Designing a minibinder for a bacterial Ig-like domain-containing protein

Target sequence: MRVWYFVLFVSLPVLAGQPQTTQCTRGDSIRVIEVVYPDGGELPCEVRYTRDGEQQVVWRARNEAGYCEQKAADFVAKQRGWGYQCTLLTQSREVTN

Starting binder sequence: MSEFEKFVKTPEFKRIHKEMMDIVLEMINYASQNAGSEEMKEILSFLKSIEEFLDKIQMIILQ

Computed backbone of the complex, before any changes:
Amino acid sequence: MRVWYFVLFVSLPVLAGQPQTTQCTRGDSIRVIEVVYPDGGELPCEVRYTRDGEQQVVWRARNEAGYCEQKAADFVAKQRGWGYQCTLLTQSREVTN
Amino acid sequence: MSEFEKFVKTPEFKRIHKEMMDIVLEMINYASQNAGSEEMKEILSFLKSIEEFLDKIQMIILQ
Repeated sequence: MRVWYFVLFVSLPVLAGQPQTTQCTRGDSIRVIEVVYPDGGELPCEVRYTRDGEQQVVWRARNEAGYCEQKAADFVAKQRGWGYQCTLLTQSREVTN
Repeated sequence: MSEFEKFVKTPEFKRIHKEMMDIVLEMINYASQNAGSEEMKEILSFLKSIEEFLDKIQMIILQ
């Protein structure tokens, strides 16, 4: 009966803090906005911004779940207001920076 | 670039601005845990307006 338990351990854990990556482009300019969770939970969280190939943490929270997600969404909207086209890339595990 | 934009992009201002963002966020988090009265809700609203101002500066720094 091993097939059934492999097919659907269906509930992925409710992932507290799923990392997200948004890429924004305007002509040759590329900017990346990421929400990451260094400890693997909902908190702490960071918003990381890559501009001109350099990454920095621009927002972070230790105690407010949802803070980084909201700041990233607001910042992506700001990028669009500056003329960038922004696309949410496929969410994945934290990969290198 | 305006004089204001030059000023907020200096390393000294950016360091202080980051410290202010951290402190205001801690104040908001603490006030939120204690916001049972109308007076505390007014304080929380004021702290959030400070955060919004600091975010406007951050947008200039990051543009």

All structures and binding outcomes here are computer predictions, not measurements.

1. Problem: Is predicted binding weaker or stronger after changing the binder's leucine 62 to tyrosine? Solution: Weaker. Leu62, in helix 3, nestles against the target's Tyr49, Val58, Trp59 and Phe75. Tyrosine gains a hydrogen bond to target Gln56 but leaves Trp59 and Phe75, suggesting that the polar contact cannot repay the lost hydrophobic packing. The starting binder remains the working design.

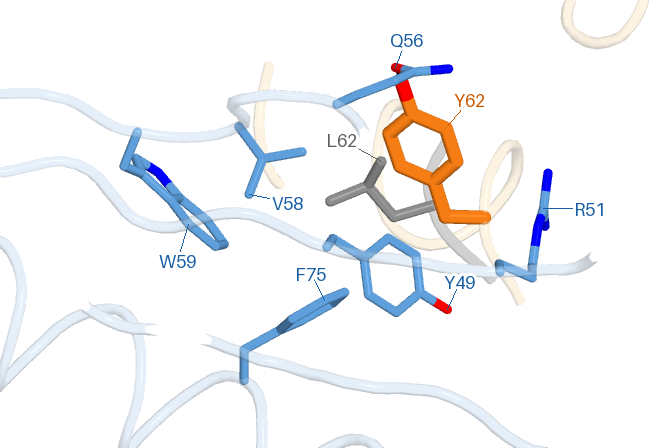
Leucine 62 to tyrosine near target Tyr49, Gln56, Trp59 and Phe75, with the old side chain gray, the new one orange and target residues blue. These views use one predicted model apiece and draw its polar contacts as dashes; the discussion ignores those that don't recur across predictions.

2. Problem: Is it true that changing glutamate 51 to valine, in binder helix 3, lowers predicted binding? Solution: No, it is comparable. Valine still rests on target Tyr67 but gives up the hydrogen bond to it and the salt bridge with target Lys71. Binder Asp55 now bonds to Tyr67, which may compensate. Glutamate stays.

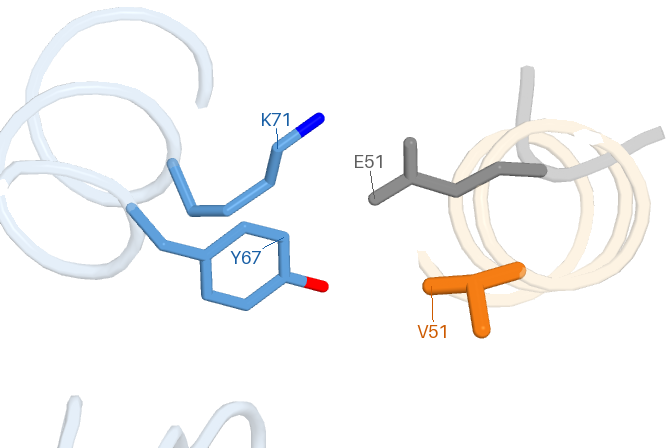
Glutamate 51 to valine, with target Tyr67 and Lys71.

3. Problem: True or false: changing leucine 25 to phenylalanine, in binder helix 2, is predicted to favor binding. Solution: True. Leucine touches target Tyr67, whereas phenylalanine lies against target Arg60, Ala61 and Arg62. A flat ring can cover backbone and the long stems of arginines, which probably outweighs losing the binder's Glu51 salt bridge and the packing of its Asn29 on target Asn63. Phe25 joins the working design.

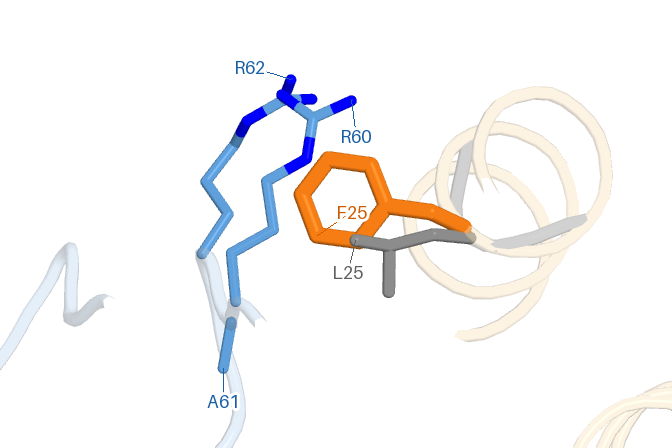
Leucine 25 to phenylalanine by target Arg60, Ala61 and Arg62, with the old binder overlaid on the new pose.

4. Problem: Would skipping glutamine 63 to tryptophan, at the binder's tip, mean missing a better design? Solution: No, predicted binding declines. Both residues touch target Trp82 and hydrogen bond through their backbone to target Arg31, and tryptophan adds a backbone bond to target Arg51. However, binder Gln58 and Leu62 stop packing on target Trp59, so the bulky ring may unsettle its neighbors. Glutamine stays.

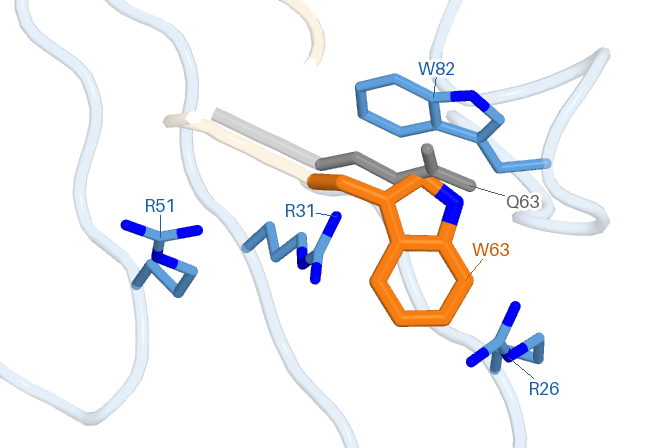
Glutamine 63 to tryptophan, with target Arg31, Arg51 and Trp82.

5. Problem: Is changing the binder's leucine 62 to methionine a good or a bad idea? Solution: A bad one, as predicted binding drops. Methionine keeps the target's Tyr49 and Phe75 and reaches Gln56, but loses Val58 and Trp59. Hydrophobicity alone seems insufficient, and leucine's branched shape may fit better. The replacement is set aside.

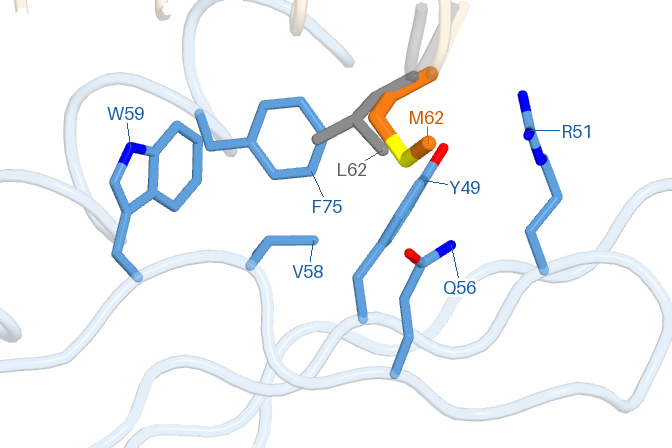
Leucine 62 to methionine among target Tyr49, Gln56, Val58, Trp59 and Phe75.

6. Problem: If the binder's leucine 62 were changed to phenylalanine, would binding suffer? Solution: Yes, it is predicted to. The ring touches target Tyr49, Gln56, Val58 and Phe75, yet both it and binder Gln58 lose their packing on target Trp59. Binder Lys14 also approaches the like-charged target Arg51. Either could contribute, and leucine stays.

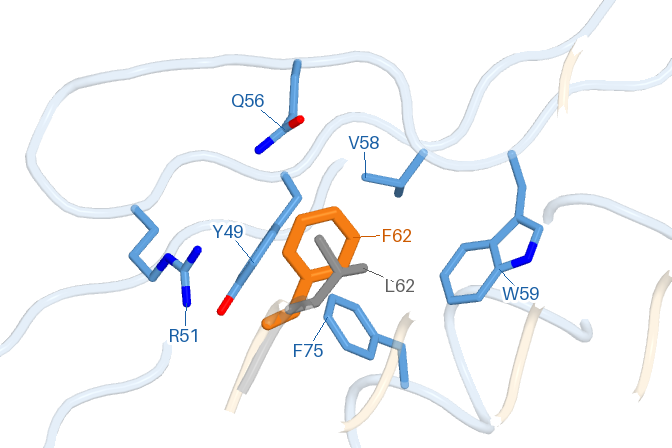
Leucine 62 to phenylalanine among target Tyr49, Gln56, Val58, Trp59 and Phe75.

7. Problem: Does changing the binder's leucine 62 to glutamine weaken or strengthen binding? Solution: It weakens predicted binding. The amide hydrogen bonds to target Arg51 and Gln56, but packing on Val58 and Trp59 disappears, and binder Lys14 again nears target Arg51. A polar group appears to be a poor trade in this largely aromatic pocket, so the working design is unchanged.

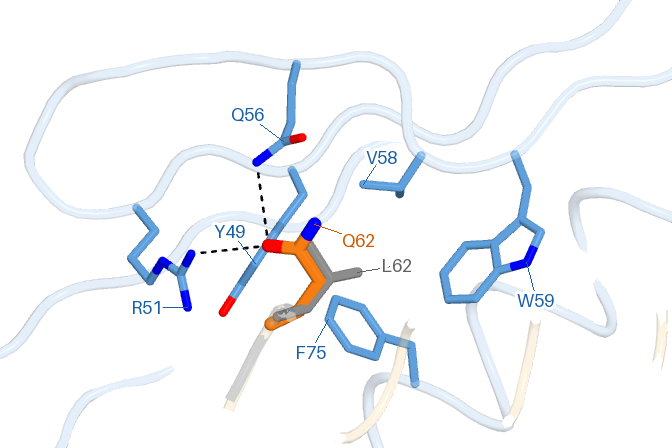
Leucine 62 to glutamine, with target Arg51, Gln56, Val58 and Trp59.

8. Problem: A colleague expects poorer binding from changing the binder's phenylalanine 25 to tyrosine together with leucine 62 to methionine. Does the prediction agree? Solution: Yes. Tyr25 covers the same target residues as phenylalanine, while Met62 again misses target Trp59. Methionine was unfavorable alone in design 5, making it the likelier cause. Neither replacement is kept.

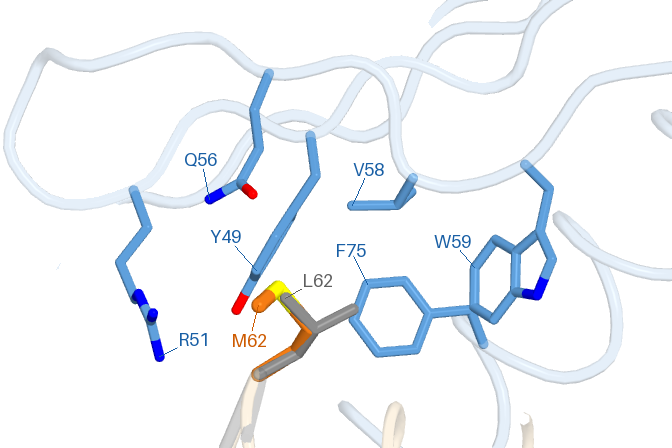
Leucine 62 to methionine, one of the paired replacements, with target Tyr49, Val58, Trp59 and Phe75.

9. Problem: True or false: changing the binder's glutamine 63 to isoleucine would favor binding. Solution: False; it is predicted to disfavor it. Isoleucine retains the packing on target Trp82 and the backbone bond to Arg31, and adds one to target Arg51. These contacts do not explain the decline. Glutamine stays.

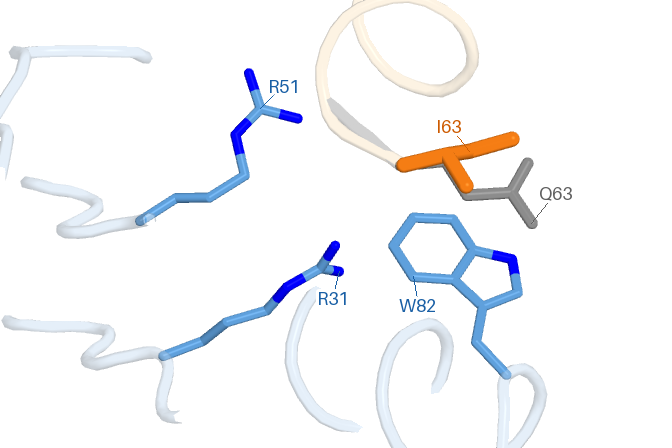
Isoleucine replacing glutamine 63, beside target Arg31, Arg51 and Trp82.

10. Problem: Would passing over the binder pair asparagine 29 to serine and glutamine 63 to histidine mean missing a better design? Solution: Yes, predicted binding improves. In helix 2, Asn29 touches target Arg62 and hydrogen bonds to target Asn63. The smaller serine hydrogen bonds to both, reaching Asn63 through a backbone bond, and binder Ser32 gains a bond to Asn63 too. His63 preserves glutamine's contacts. The richer polar network may help, but neither replacement is tested alone. Both enter the working design.

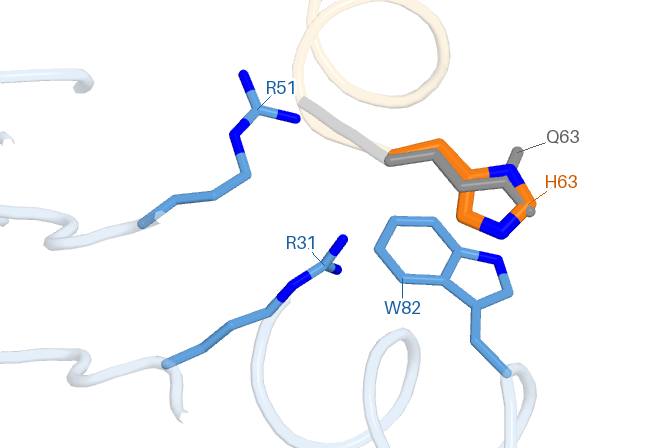
Glutamine 63 to histidine, one of the paired replacements, with target Arg31, Arg51 and Trp82.

11. Problem: Is changing the binder's glutamate 51 to arginine a good or a bad idea? Solution: A good one, as predicted affinity rises. In the working design, glutamate hydrogen bonds to target Tyr67 but has no salt bridge. Arginine still packs on Tyr67 and pairs with target Glu64, while binder Asp55 takes over the Tyr67 bond. Binder Met59 also reaches target Asp74. The new charge pairing plausibly drives the gain, and arginine is carried forward.

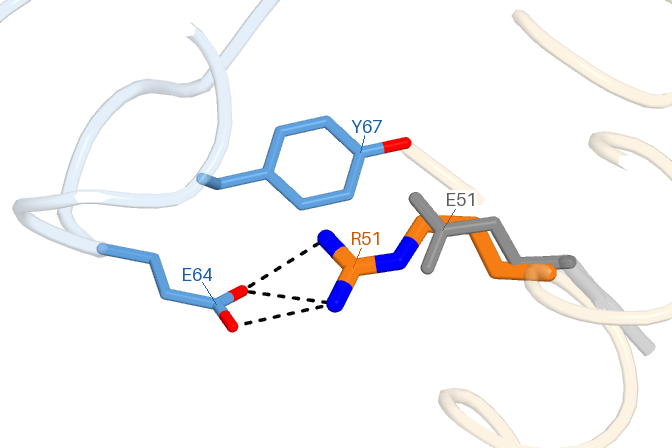
Glutamate 51 to arginine, with target Glu64 and Tyr67.

12. Problem: If methionine 21, in binder helix 2, were changed to arginine, would binding suffer? Solution: No, it is predicted to hold steady. Methionine only grazes target Val58 and Trp59, and arginine brushes those and Tyr67 just as lightly. The position seems too peripheral for the charge to matter much. Methionine stays.

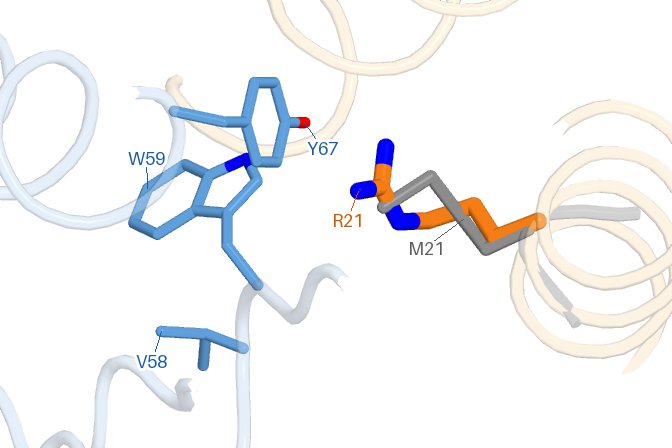
Methionine 21 to arginine near target Val58, Trp59 and Tyr67.

13. Problem: Is binding weaker or stronger after changing the binder's arginine 51 to glutamine and leucine 62 to valine? Solution: Far weaker, by prediction. Glutamine still touches target Tyr67 but cannot form the salt bridge with Glu64. The shorter valine loses target Val58 and Trp59, along with the backbone bond to target Arg51. Two anchors seem to weaken at once, though their shares cannot be separated. Neither replacement is kept.

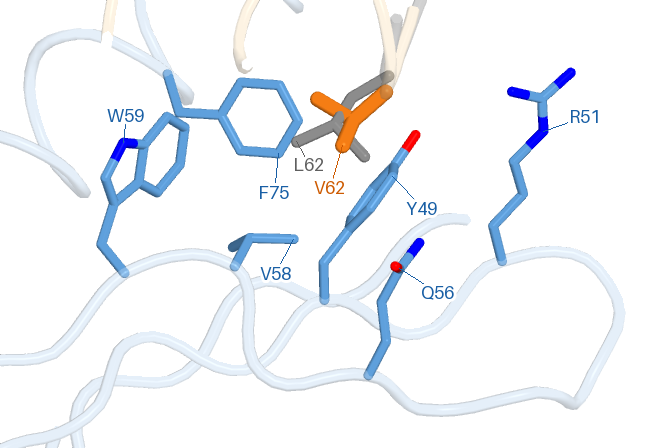
Leucine 62 to valine, one of the paired replacements, with target Tyr49, Arg51, Val58, Trp59 and Phe75.

14. Problem: Is it true that changing lysine 48 to arginine and arginine 51 to tyrosine, both in binder helix 3, lowers predicted binding? Solution: Yes. Both original residues form salt bridges with target Glu64. Arg48 finds no lasting partner despite its charge, and Tyr51 only skims target Trp59 and Tyr67. Leaving Glu64 unpaired is a likely cause, though binder Ser32 and Asp55 each lose a hydrogen bond too. The pair is set aside.

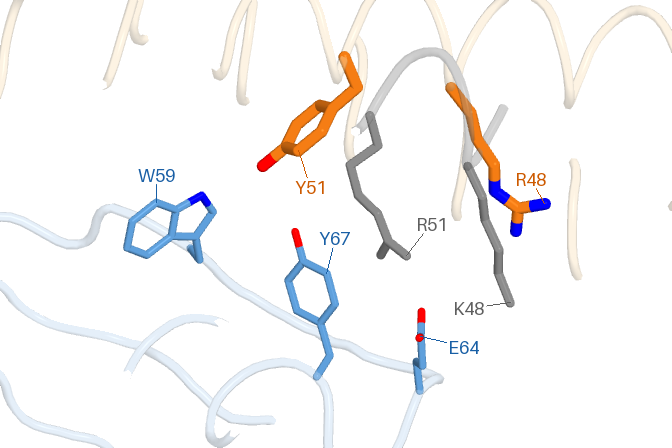
Lysine 48 to arginine and arginine 51 to tyrosine, with target Trp59, Glu64 and Tyr67.

15. Problem: True or false: changing the binder's phenylalanine 25 to tyrosine, on its own, would favor binding. Solution: False; predicted binding is about the same. Either ring covers target Arg60, Ala61 and Arg62, so the hydroxyl seems to add little, and binder Ser29 loses its hydrogen bond to Arg62. This supports blaming methionine in design 8. Phenylalanine stays.

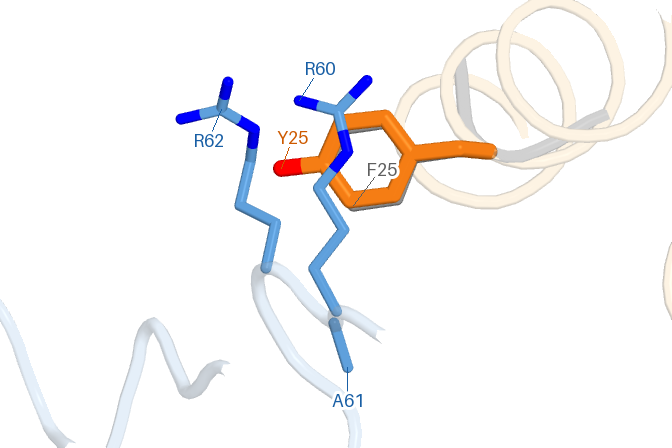
Phenylalanine 25 to tyrosine against target Arg60, Ala61 and Arg62.

16. Problem: Would leaving out the binder's histidine 63 to asparagine mean missing a better design? Solution: No, predicted binding is similar. Asparagine keeps the packing on target Trp82 and the backbone bond to target Arg51, losing the one to Arg31. A modest polar side chain appears sufficient here. Histidine stays.

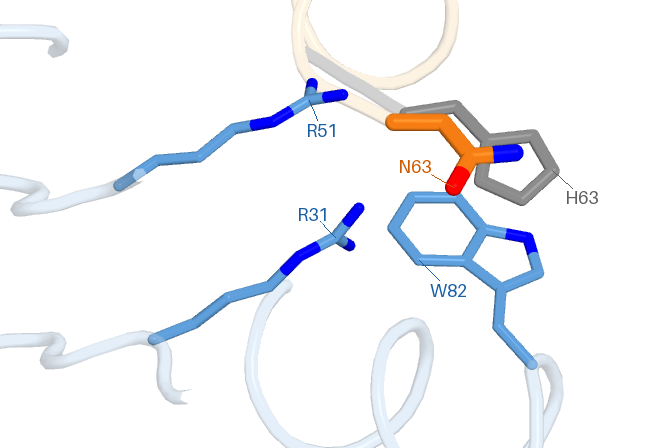
Histidine 63 to asparagine, with target Arg31, Arg51 and Trp82.

17. Problem: Is changing aspartate 55 to glutamate, in binder helix 3, a good or a bad idea? Solution: Neither, as predicted binding holds steady. Both acids pair with target Lys71 and hydrogen bond to Tyr67. The longer glutamate packs on target Trp59 instead of bonding to it, and binder Gln58 supplies that bond, so the exchanges may cancel out. Aspartate stays.

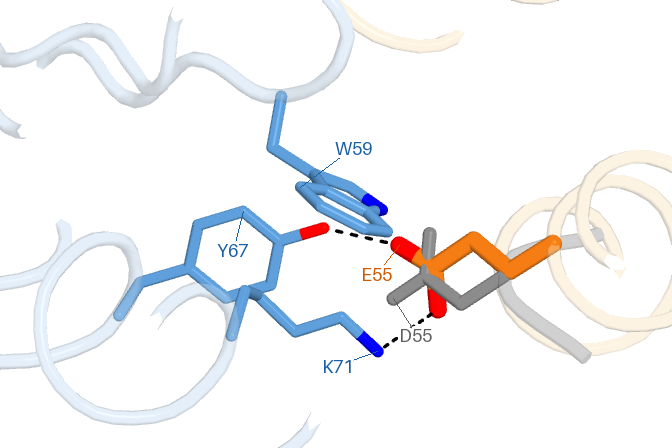
Aspartate 55 to glutamate, with target Trp59, Tyr67 and Lys71.

The best overall is design 11, predicted to bind far better than the start, with a confidently modelled interface. It carries leucine 25 to phenylalanine, asparagine 29 to serine, glutamate 51 to arginine and glutamine 63 to histidine.

Final binder sequence: MSEFEKFVKTPEFKRIHKEMMDIVFEMISYASQNAGSEEMKEILSFLKSIREFLDKIQMIILH

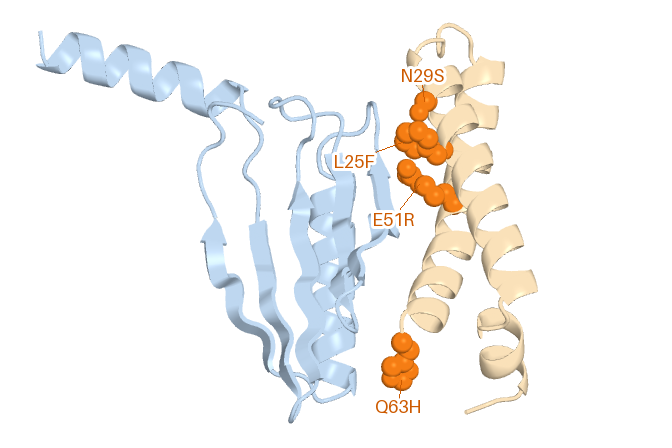
The final complex, with the target pale blue, the binder pale orange and the side chains that differ from the start as orange spheres.

In binder helix 3, the predictions favor leucine at 62, fitted among target Tyr49, Val58, Trp59 and Phe75, with binder Gln58 and Met59 also covering Trp59. They favor Lys48 and Arg51 facing target Glu64, and an acid at 55 facing target Lys71 and Tyr67.

In helix 2, they favor an aromatic ring at 25 over target Arg60, Ala61 and Arg62, flanked by binder Asp22 and Glu26, which pair with those arginines. Serine at 29, beside target Arg62 and Asn63, is favored in combination with histidine at the binder's tip, where asparagine serves about equally well.

The predictions argue against tryptophan or isoleucine at binder position 63 and against giving up the salt bridges to target Glu64. Most consistently, they argue against replacing binder Leu62: every alternative tried loses contact with target Trp59, and every design carrying one is predicted to bind more weakly.